# Editing a minibinder against chemical-damaging agent resistance protein C

The target is chemical-damaging agent resistance protein C from Gammaproteobacteria. The site consists mostly of loops and presents acidic, aromatic and aliphatic side chains.

Target sequence: MAISLTKGQNVSLSKTDPSLKNVLVGLGWDARSTDGQNFDLDASIFMTKENGKVPSDSYFIFYNQVHSPCGGVEHTGDNLTGGGDGDDESIIVKLDQIQNDIKSLFIAVTIHEAEARRQNFGQVSNAFVRLVNHDTDEEIVRFDLSEDYSTETAMIFGEIYRHNGEWKFRAVGQGYSGGLYALCQQYGVNVG

The binder has 63 residues and meets the site with two helices.

Starting sequence: DDEEEDAEFERQRREYRRRLDRLMREYKSSTDPREKFRLIEMMMSVAARIRRLIKAHLEWKRQ

Modelled complex:
């Protein structure tokens, strides 16, 4: 039975499921344009050190950079399964392969060309993040985003992080108005 | 027929993958942060097209 989190809550993944090694991060949303334009969301991960910054641009994991240098994070890319159970995108996190100086994995969703298309997260419904034990297919934790983000075009849905020798998950639900660019600046991806 | 549609889907998917590989090579070789961000955006544009192609193909198979 999965733990349902609300914004700001956290849970120990290690204590909830001591066998957890391979996490499927499932992301879902309903985004429908009323003006005929495409409404495209992209999932990504920022792998940050204790200082809150990526070690290099290679630790920004997105569709086309599907593997981290350490091998611990894999964006499923063009996986034809569709993520199952309503997931729109999924990312595999292999906890024991994440290098020791990585403290946090921030799970991000951004709207492609949001400014040009006049789109924002206020037009997105039923957004969620869930963590699944990929080896057993058991859902461990879920966070359903329920707040209005009508001024935001990028979101951090959640954070997987190290704390006191354990892996934990925090329901974040924080919005940003500057899109992917703002997130890249926040986490130290060099974007000028 | 189903075999022709699957073959066309795979051809289009491979073509998009080749475009992404080219863009990734340009991204990794660039030293200009503004160019690098533009390349990330271009790759995300191609990714959006691939996702739409996949959704359309899955929807077609369910009919």
């Amino acid at each position: 039975m999965a733990i349902s989190l609300t914004k700001g809550q956290n849970v120990s993944l290690s204590k909830t499921d001591p066998s957890l090694k391979n996490v499927l991060v499932g992301l879902g949303w309903d985004a429908r344009s009323t003006d005929g334009q495409n409404f495209d969301l992209d999932a990504s991960i920022f792998m940050t050190k204790e200082n809150g910054k990526v070690p290099s641009d290679s630790y920004f994991i997105f569709y086309n950079q599907v593997h981290s240098p350490c091998g611990g994070v894999e964006h499923t890319g063009d996986n034809l399964t569709g993520g199952g159970d309503g997931d729109d995108e999924s990312i595999i996190v292999k906890l024991d392969q994440i290098q020791n100086d990585i403290k946090s994995l921030f799970i991000a969703v951004t709207i492609h060309e949001a400014e040009a298309r006049r789109q924002n997260f206020g037009q997105v419904s039923n957004a969620f993040v869930r963590l699944v034990n990929h080896d057993t297919d058991e859902e461990i934790v879920r966070f359903d985003l329920s707040e209005d983000y009508s001024t935001e075009t990028a979101m951090i849905f959640g954070e997987i992080y190290r704390h006191n020798g354990e892996w934990k998950f925090r329901a974040v639900g924080q919005g940003y108005s500057g899109g992917l660019y703002a997130l890249c600046q926040q986490y130290g991806v060099n974007v000028g | 027929d189903d075999e022709e549609e699957d073959a066309e889907f795979e051809r289009q998917r491979r073509e998009y993958r080749r475009r992404l590989d080219r863009l990734m090579r340009e991204y990794k070789s660039s030293t200009d942060p503004r160019e690098k961000f533009r390349l990330i955006e271009m790759m995300m544009s191609v990714a959006a097209r691939i996702r739409r192609l996949i959704k359309a193909h899955l929807e077609w198979k369910r009919q």

Every structure and outcome here comes from computation, not measurement. Each design edits the best binder so far, called the parent. Edited residues always belong to the binder, and target residues are identified as such.

## Design 1: lysine 36 to tyrosine, arginine 52 to lysine

Q: Lys36 forms a salt bridge with target Asp57, while Arg52 pairs with target Asp40 and rests against target Asn38. What do these edits do?

A: They are predicted to destabilize the complex, so the parent stays. Tyr36 trades its salt bridge for contact with target Asn190 and Val191, and Lys52 keeps only its charge pair. The binder also shifts and loses some first-helix contacts, which may contribute.

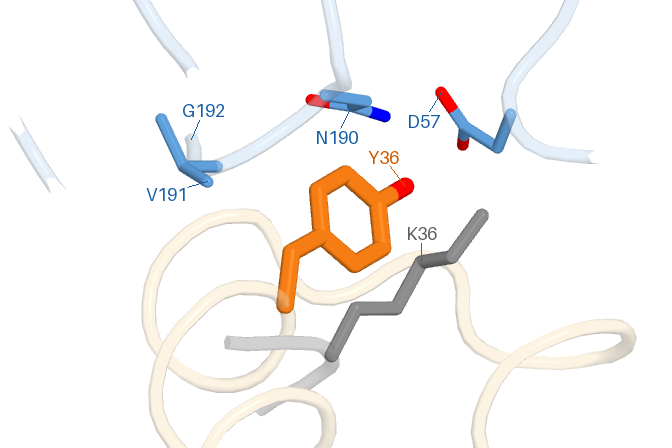
Lysine 36 to tyrosine, with the old side chain gray, the new one orange, and target Asp57, Asn190 and Val191 blue. Each close-up shows one of several predicted models, with close polar atoms joined by dashes; the discussion ignores those that don't recur across predictions.

## Design 2: arginine 17 to aspartate, alanine 47 to lysine

Q: Arg17 hydrogen-bonds to target Asn64, and Ala47 lies against target Tyr63. How do the new charges fare?

A: The design scores level with the parent and is set aside. Lys47 adds a salt bridge to target Asp42 and a hydrogen bond to the backbone of target Phe62, while Asp17 has no lasting partner. Gains and losses may cancel.

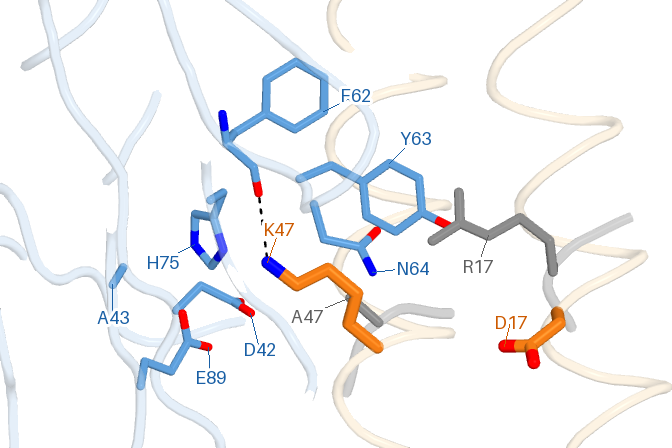
Alanine 47 to lysine and arginine 17 to aspartate, with target Asp42, Phe62, Tyr63 and Asn64.

## Design 3: alanine 48 to glutamate, isoleucine 54 to leucine

Q: Ala48 touches target Asp40, and Ile54 touches target Asp78 and Leu80. What follows from replacing both?

A: Computed binding is about the same, and the parent stays. Glu48 contacts target Asp40, Asp42 and His112, but repulsion between the acids plausibly offsets the added packing. Leu54 retains only target Leu80.

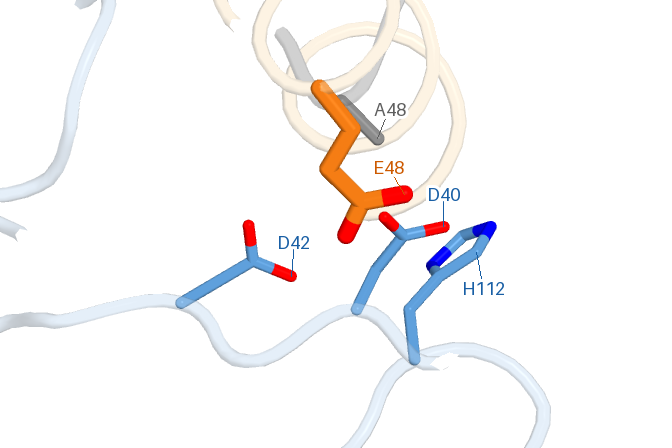
Alanine 48 to glutamate, with target Asp40, Asp42 and His112.

## Design 4: glutamate 10 to isoleucine, tyrosine 27 to isoleucine

Q: In the first helix, Glu10 has no persistent target contact and Tyr27 only grazes target Asp57. Do two isoleucines change anything?

A: Predicted stability hardly moves, and neither is kept. Ile27 reaches target Phe62, while Ile10 stays unengaged. Contacts with target Tyr63 and Asn64 are lost elsewhere, perhaps balancing the new hydrophobic contact.

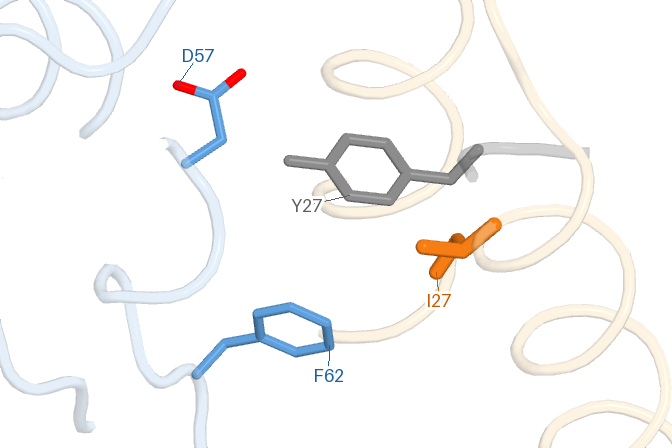
Tyrosine 27 to isoleucine, with target Asp57 and Phe62.

## Design 5: serine 45 to alanine, isoleucine 50 to valine

Q: In the second helix, Ser45 brushes target His112 and Ile50 leans on target Tyr63. What does trimming them do?

A: The design scores alongside the parent, which stays. Both smaller residues keep the same contacts, suggesting that the removed hydroxyl and methyl groups contribute little.

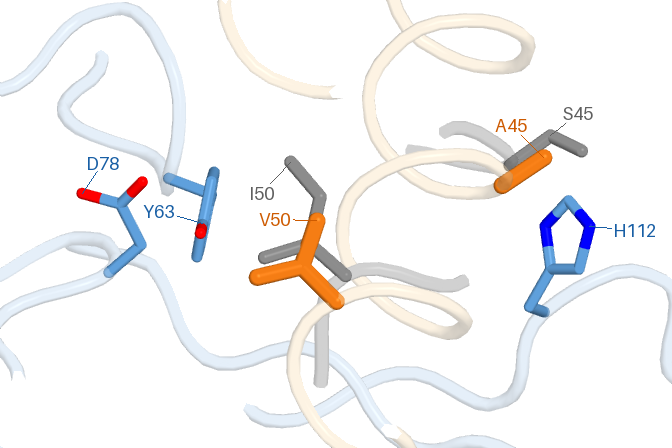
Isoleucine 50 to valine and serine 45 to alanine, with target Tyr63, Asp78 and His112.

## Design 6: arginine 34 to alanine, lysine 36 to serine

Q: Arg34 skims target Val191, and Lys36 pairs with target Asp57. What happens without these positive charges?

A: Computed binding is essentially unchanged, and the edits are dropped. Ala34 grazes target Gly192, and Ser36 has no regular partner. The salt bridge appears dispensable, possibly because water satisfies those charges nearly as well.

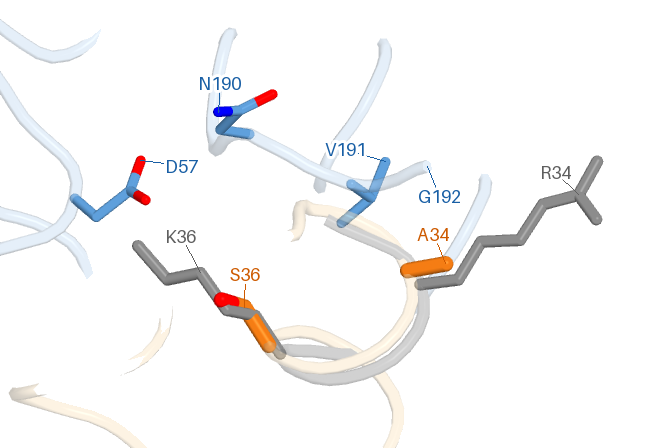
Arginine 34 to alanine and lysine 36 to serine, with target Asp57, Val191 and Gly192.

## Design 7: arginine 17 to lysine, methionine 43 to arginine

Q: Arg17 hydrogen-bonds to target Asn64, and Met43 sits against target Phe62 and Asn64. How does this pair of edits compare?

A: It scores below the parent and is discarded. Lys17 pairs with target Asp78, while Arg43 touches target Phe62 and hydrogen-bonds to target Asn64. Contacts with target Gln65 and Asp57 disappear elsewhere. A long, charged residue may fit poorly at 43, though neither edit is isolated.

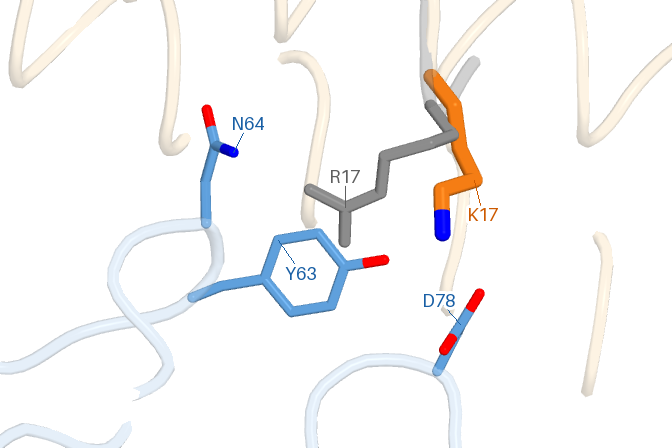
Arginine 17 to lysine, with target Tyr63, Asn64 and Asp78.

## Design 8: glutamate 10 to phenylalanine, glutamate 41 to threonine

Q: Glu10 lacks a consistent target partner, and Glu41 just reaches target His112. Does replacing these acids matter?

A: Predicted stability is about the same, so the parent remains. Phe10 finds no lasting contact and Thr41 remains marginal, suggesting that both lie outside the working interface.

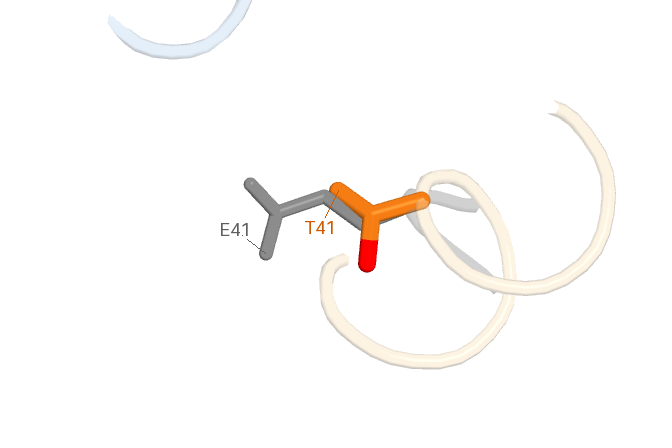
Glutamate 41 to threonine, with no target residue near enough to draw.

## Design 9: methionine 44 to leucine, alanine 47 to glycine

Q: Met44 contacts target Asp42, Phe62 and Leu180, and Ala47, a helical turn away, meets target Tyr63. What do shorter residues do here?

A: Computed binding goes up, and this design becomes the parent. Leu44 keeps only target Asp42, and Gly47 scarcely reaches target Tyr63. Binder Ile40 gains target Phe62 and binder Ile50 gains target Asp78, while binder Arg51 loses a hydrogen bond. Less bulk may let neighbors settle closer, but the contacts do not clearly explain the gain.

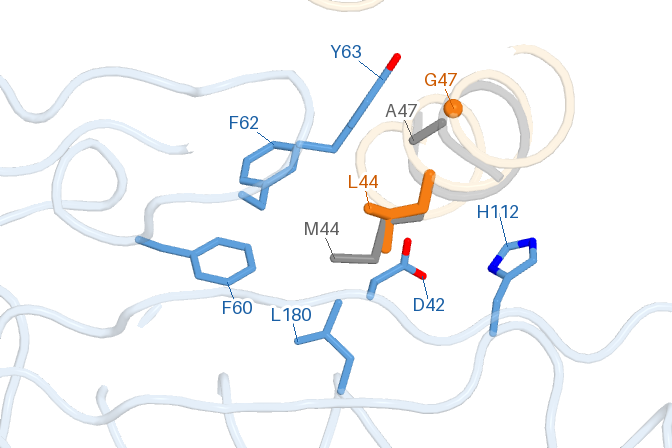
Methionine 44 to leucine and alanine 47 to glycine, with target Asp42, Phe62, Tyr63 and Leu180.

## Design 10: leucine 20 to asparagine, methionine 43 to asparagine

Q: Leu20 lies against target Tyr63 and Asn64, with a backbone hydrogen bond to the latter. Met43 touches target Phe62 and Asn64. How do two short amides fare?

A: They are predicted to destabilize the complex and are not kept. Asn20 retains the backbone bond but loses target Tyr63. Asn43 touches target Phe62 and hydrogen-bonds to target Asn64. Losing leucine's nonpolar contact with the tyrosine is a plausible cost.

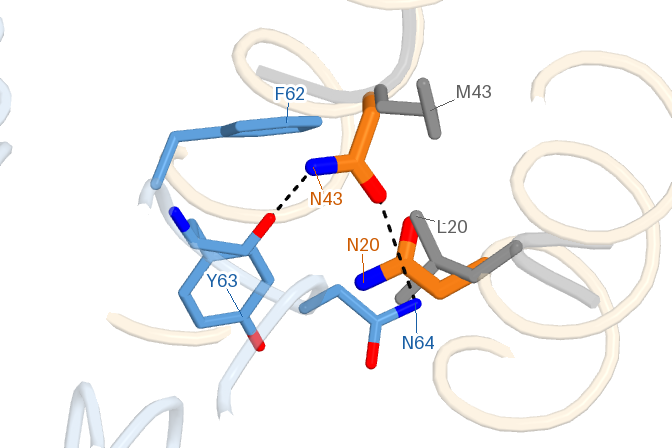
Methionine 43 to asparagine and leucine 20 to asparagine, with target Phe62, Tyr63 and Asn64.

## Design 11: proline 33 to isoleucine, phenylalanine 37 to tryptophan

Q: Pro33 rests on the target's tail, Asn190 to Gly192, and Phe37 nestles against target Leu180, Tyr181 and Val191. What does extra bulk do?

A: Computed binding goes down, and the parent stays. Both new residues keep the same partners, but binder Ile40 loses target Phe62. Either larger side chain might disturb nearby packing.

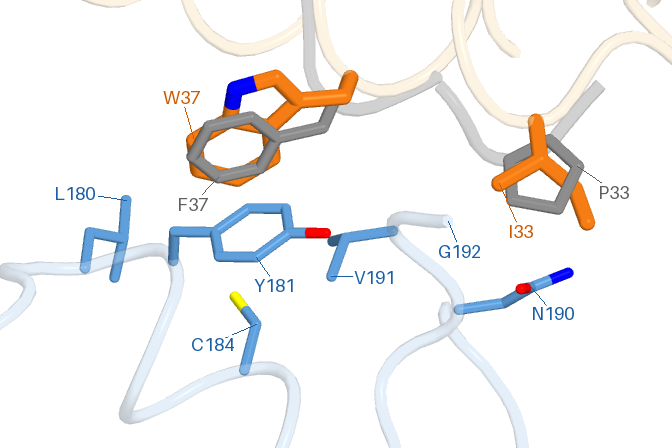
Phenylalanine 37 to tryptophan and proline 33 to isoleucine, with target Leu180, Tyr181 and Asn190 to Gly192.

## Design 12: methionine 43 to glutamine, arginine 51 to lysine

Q: Met43 contacts target Phe62 and Asn64, while Arg51 forms salt bridges with target Asp42 and Glu89. Where does this design land?

A: It scores above the parent and replaces it. Gln43 keeps both partners and adds a hydrogen bond to target Asn64. Lys51 keeps both bridges and adds contact with target Tyr63. Glutamine may succeed by combining methionine's reach with a polar tip, since arginine and asparagine also make that bond in lower-scoring designs. Either edit could account for the gain.

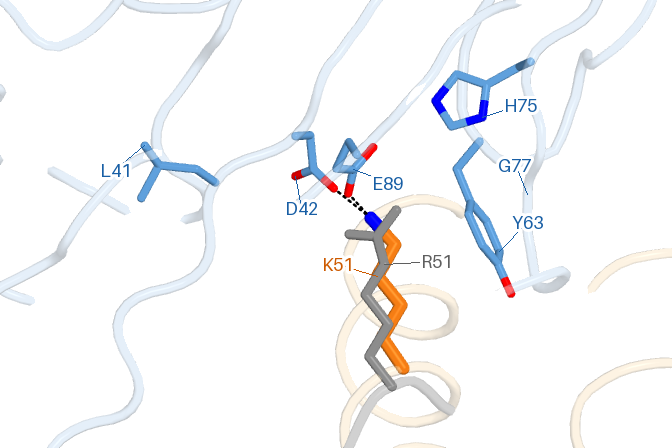
Arginine 51 to lysine, with target Asp42, Tyr63 and Glu89.

## Design 13: lysine 36 to arginine, phenylalanine 37 to tryptophan

Q: Lys36 pairs with target Asp57, and Phe37 meets target Leu180, Tyr181 and Val191. What happens when both grow?

A: Computed binding holds steady, and neither edit is retained. Arg36 keeps the bridge and hydrogen-bonds to the backbone of target Asn190, while Trp37 keeps the same partners. Tryptophan seems tolerated, which tentatively implicates Ile33 in design 11.

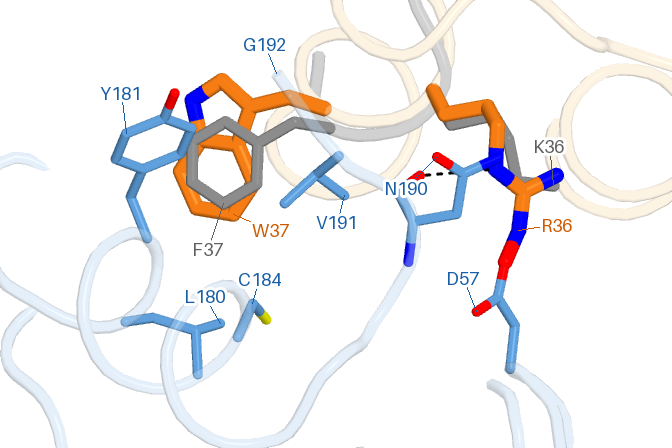
Phenylalanine 37 to tryptophan and lysine 36 to arginine, with target Asp57, Leu180, Tyr181 and Asn190.

## Design 14: glutamine 43 to alanine, lysine 55 to glutamate

Q: Gln43 touches target Phe62 and hydrogen-bonds to target Asn64, whereas Lys55 has no stable target contact. What is the effect of these edits?

A: The design scores below the parent and is dropped. Ala43 only brushes target Phe62, and binder Leu20 loses its hydrogen bond to target Asn64. These losses probably matter, although Glu55, still unpartnered, also adds negative charge near an acidic site.

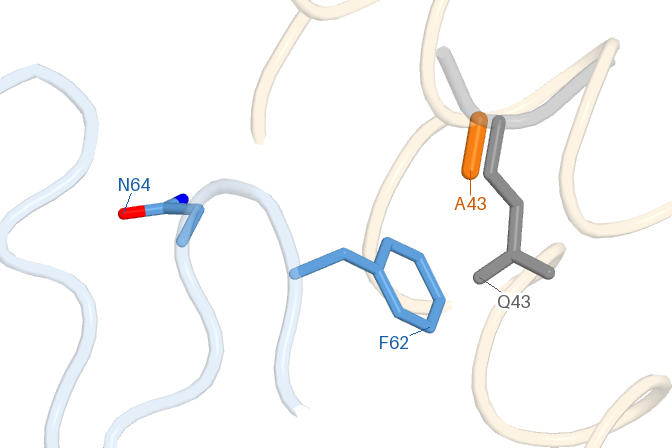
Glutamine 43 to alanine, with target Phe62 and Asn64.

## Design 15: isoleucine 40 to valine, arginine 52 to methionine

Q: Ile40 sits against target Phe60 and Phe62. Arg52 touches target Asn38 and pairs with target Asp40. How does the complex respond?

A: The edits are predicted to destabilize it, so the parent stays. Val40 still reaches both rings, but Met52 loses the salt bridge and only grazes target Asn38. The missing charge is the likelier cause.

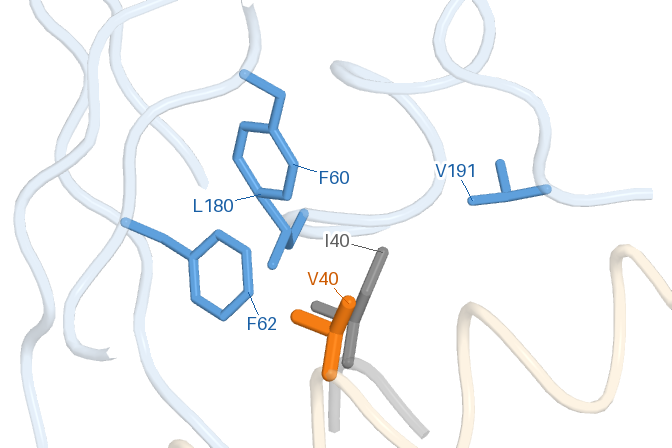
Isoleucine 40 to valine, with target Phe60 and Phe62.

## Design 16: lysine 51 to isoleucine, isoleucine 54 to arginine

Q: Lys51 bridges target Asp42 and Glu89 and touches target Tyr63, while Ile54 contacts target Asp78. What if the positive charge moves one helical turn?

A: Computed binding goes down, and the edits are discarded. Ile51 keeps only target Tyr63, and Arg54 lies against target Leu80 without a salt bridge. The charge apparently needs to sit beside the two acids.

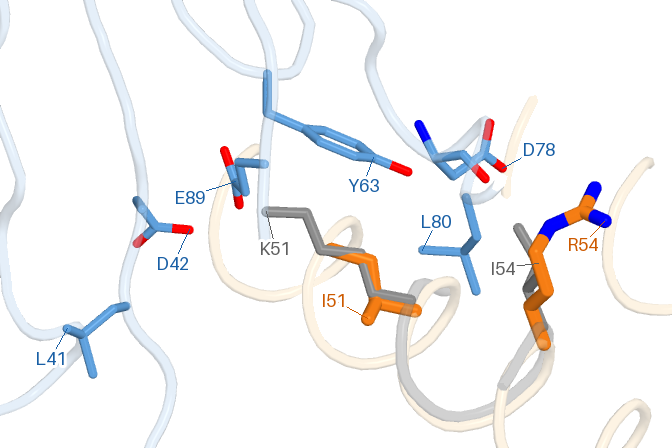
Lysine 51 to isoleucine and isoleucine 54 to arginine, with target Asp42, Tyr63, Leu80 and Glu89.

## Design 17: methionine 24 to glutamine, lysine 51 to asparagine

Q: Met24 rests on target Asn64 and Gln65, and Lys51 engages target Asp42, Glu89 and Tyr63. How do neutral amides compare?

A: The design scores below the parent, which remains. Gln24 exchanges its packing for a hydrogen bond to the backbone of target Asn64, and Asn51 hardly reaches target Glu89. The lost salt bridges are again a likely cost.

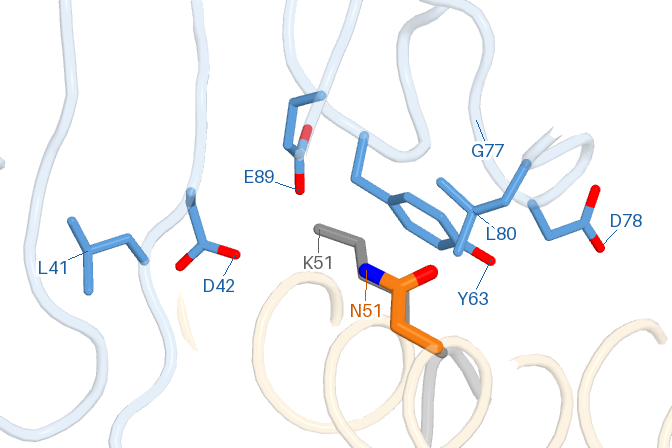
Lysine 51 to asparagine, with target Asp42, Tyr63 and Glu89.

## Design 18: arginine 13 to tyrosine, proline 33 to glycine

Q: In this parent, Arg13 only skims target Asp78, and Pro33 lies against target Asn190 to Gly192. What do these edits bring?

A: They are predicted to stabilize the complex and are kept. Tyr13 rests against target Asp78 and hydrogen-bonds to it, while Gly33 makes only glancing contact with the tail. The gain could reflect the new bond, less crowding at the tail, or both.

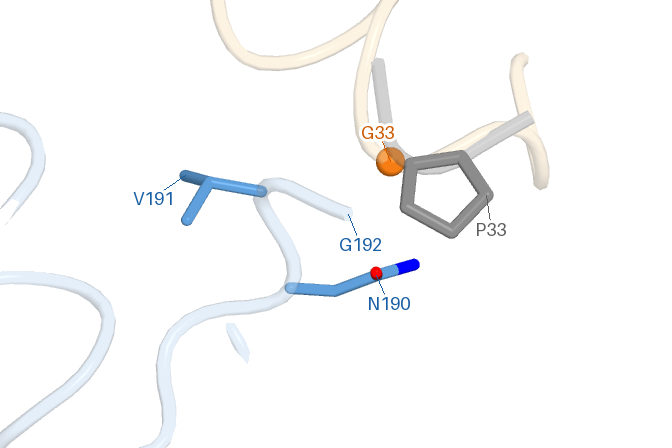
Proline 33 to glycine, with target Asn190, Val191 and Gly192.

## The resulting binder

Design 18 is the best overall and scores far above the start, with a confidently predicted interface. It carries Tyr13, Gly33, Gln43, Leu44, Gly47 and Lys51.

Final sequence: DDEEEDAEFERQYREYRRRLDRLMREYKSSTDGREKFRLIEMQLSVGARIKRLIKAHLEWKRQ

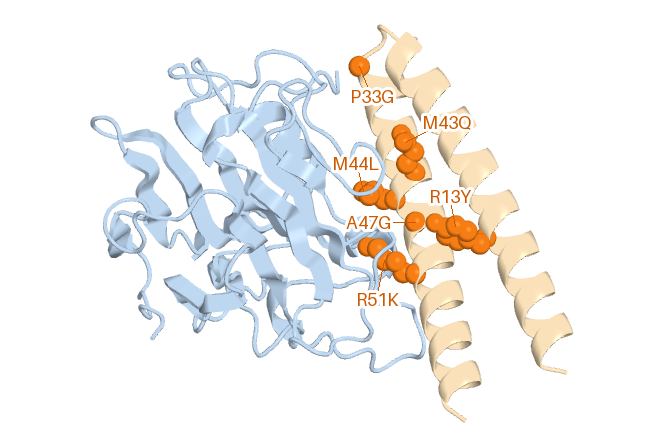
The whole final complex, with the target pale blue, the binder pale orange and side chains that differ from the start as orange spheres.

## What this target wants from a binder

The predictions favor positive charge facing the target's acids: binder Lys51 at target Asp42 and Glu89, and binder Arg52 at target Asp40. Binder Tyr13 and Arg17 offer target Asp78 a hydrogen bond and a salt bridge.

Along the target loop from Phe60 to Gln65, they favor nonpolar packing from binder Leu20, Met24 and Ile40, plus a glutamine at 43 that both packs and hydrogen-bonds. An aromatic residue at binder position 37 covers target Leu180, Tyr181 and Val191. Glycine at 33 and 47 and leucine at 44 appear in improved designs, so more contact is not always better.

The predictions argue against neutral residues at binder position 51, replacing Arg52, a short polar residue at 20, added bulk at 33, and alanine, asparagine or arginine at 43. Because the edits come in pairs, each single-position preference remains an inference.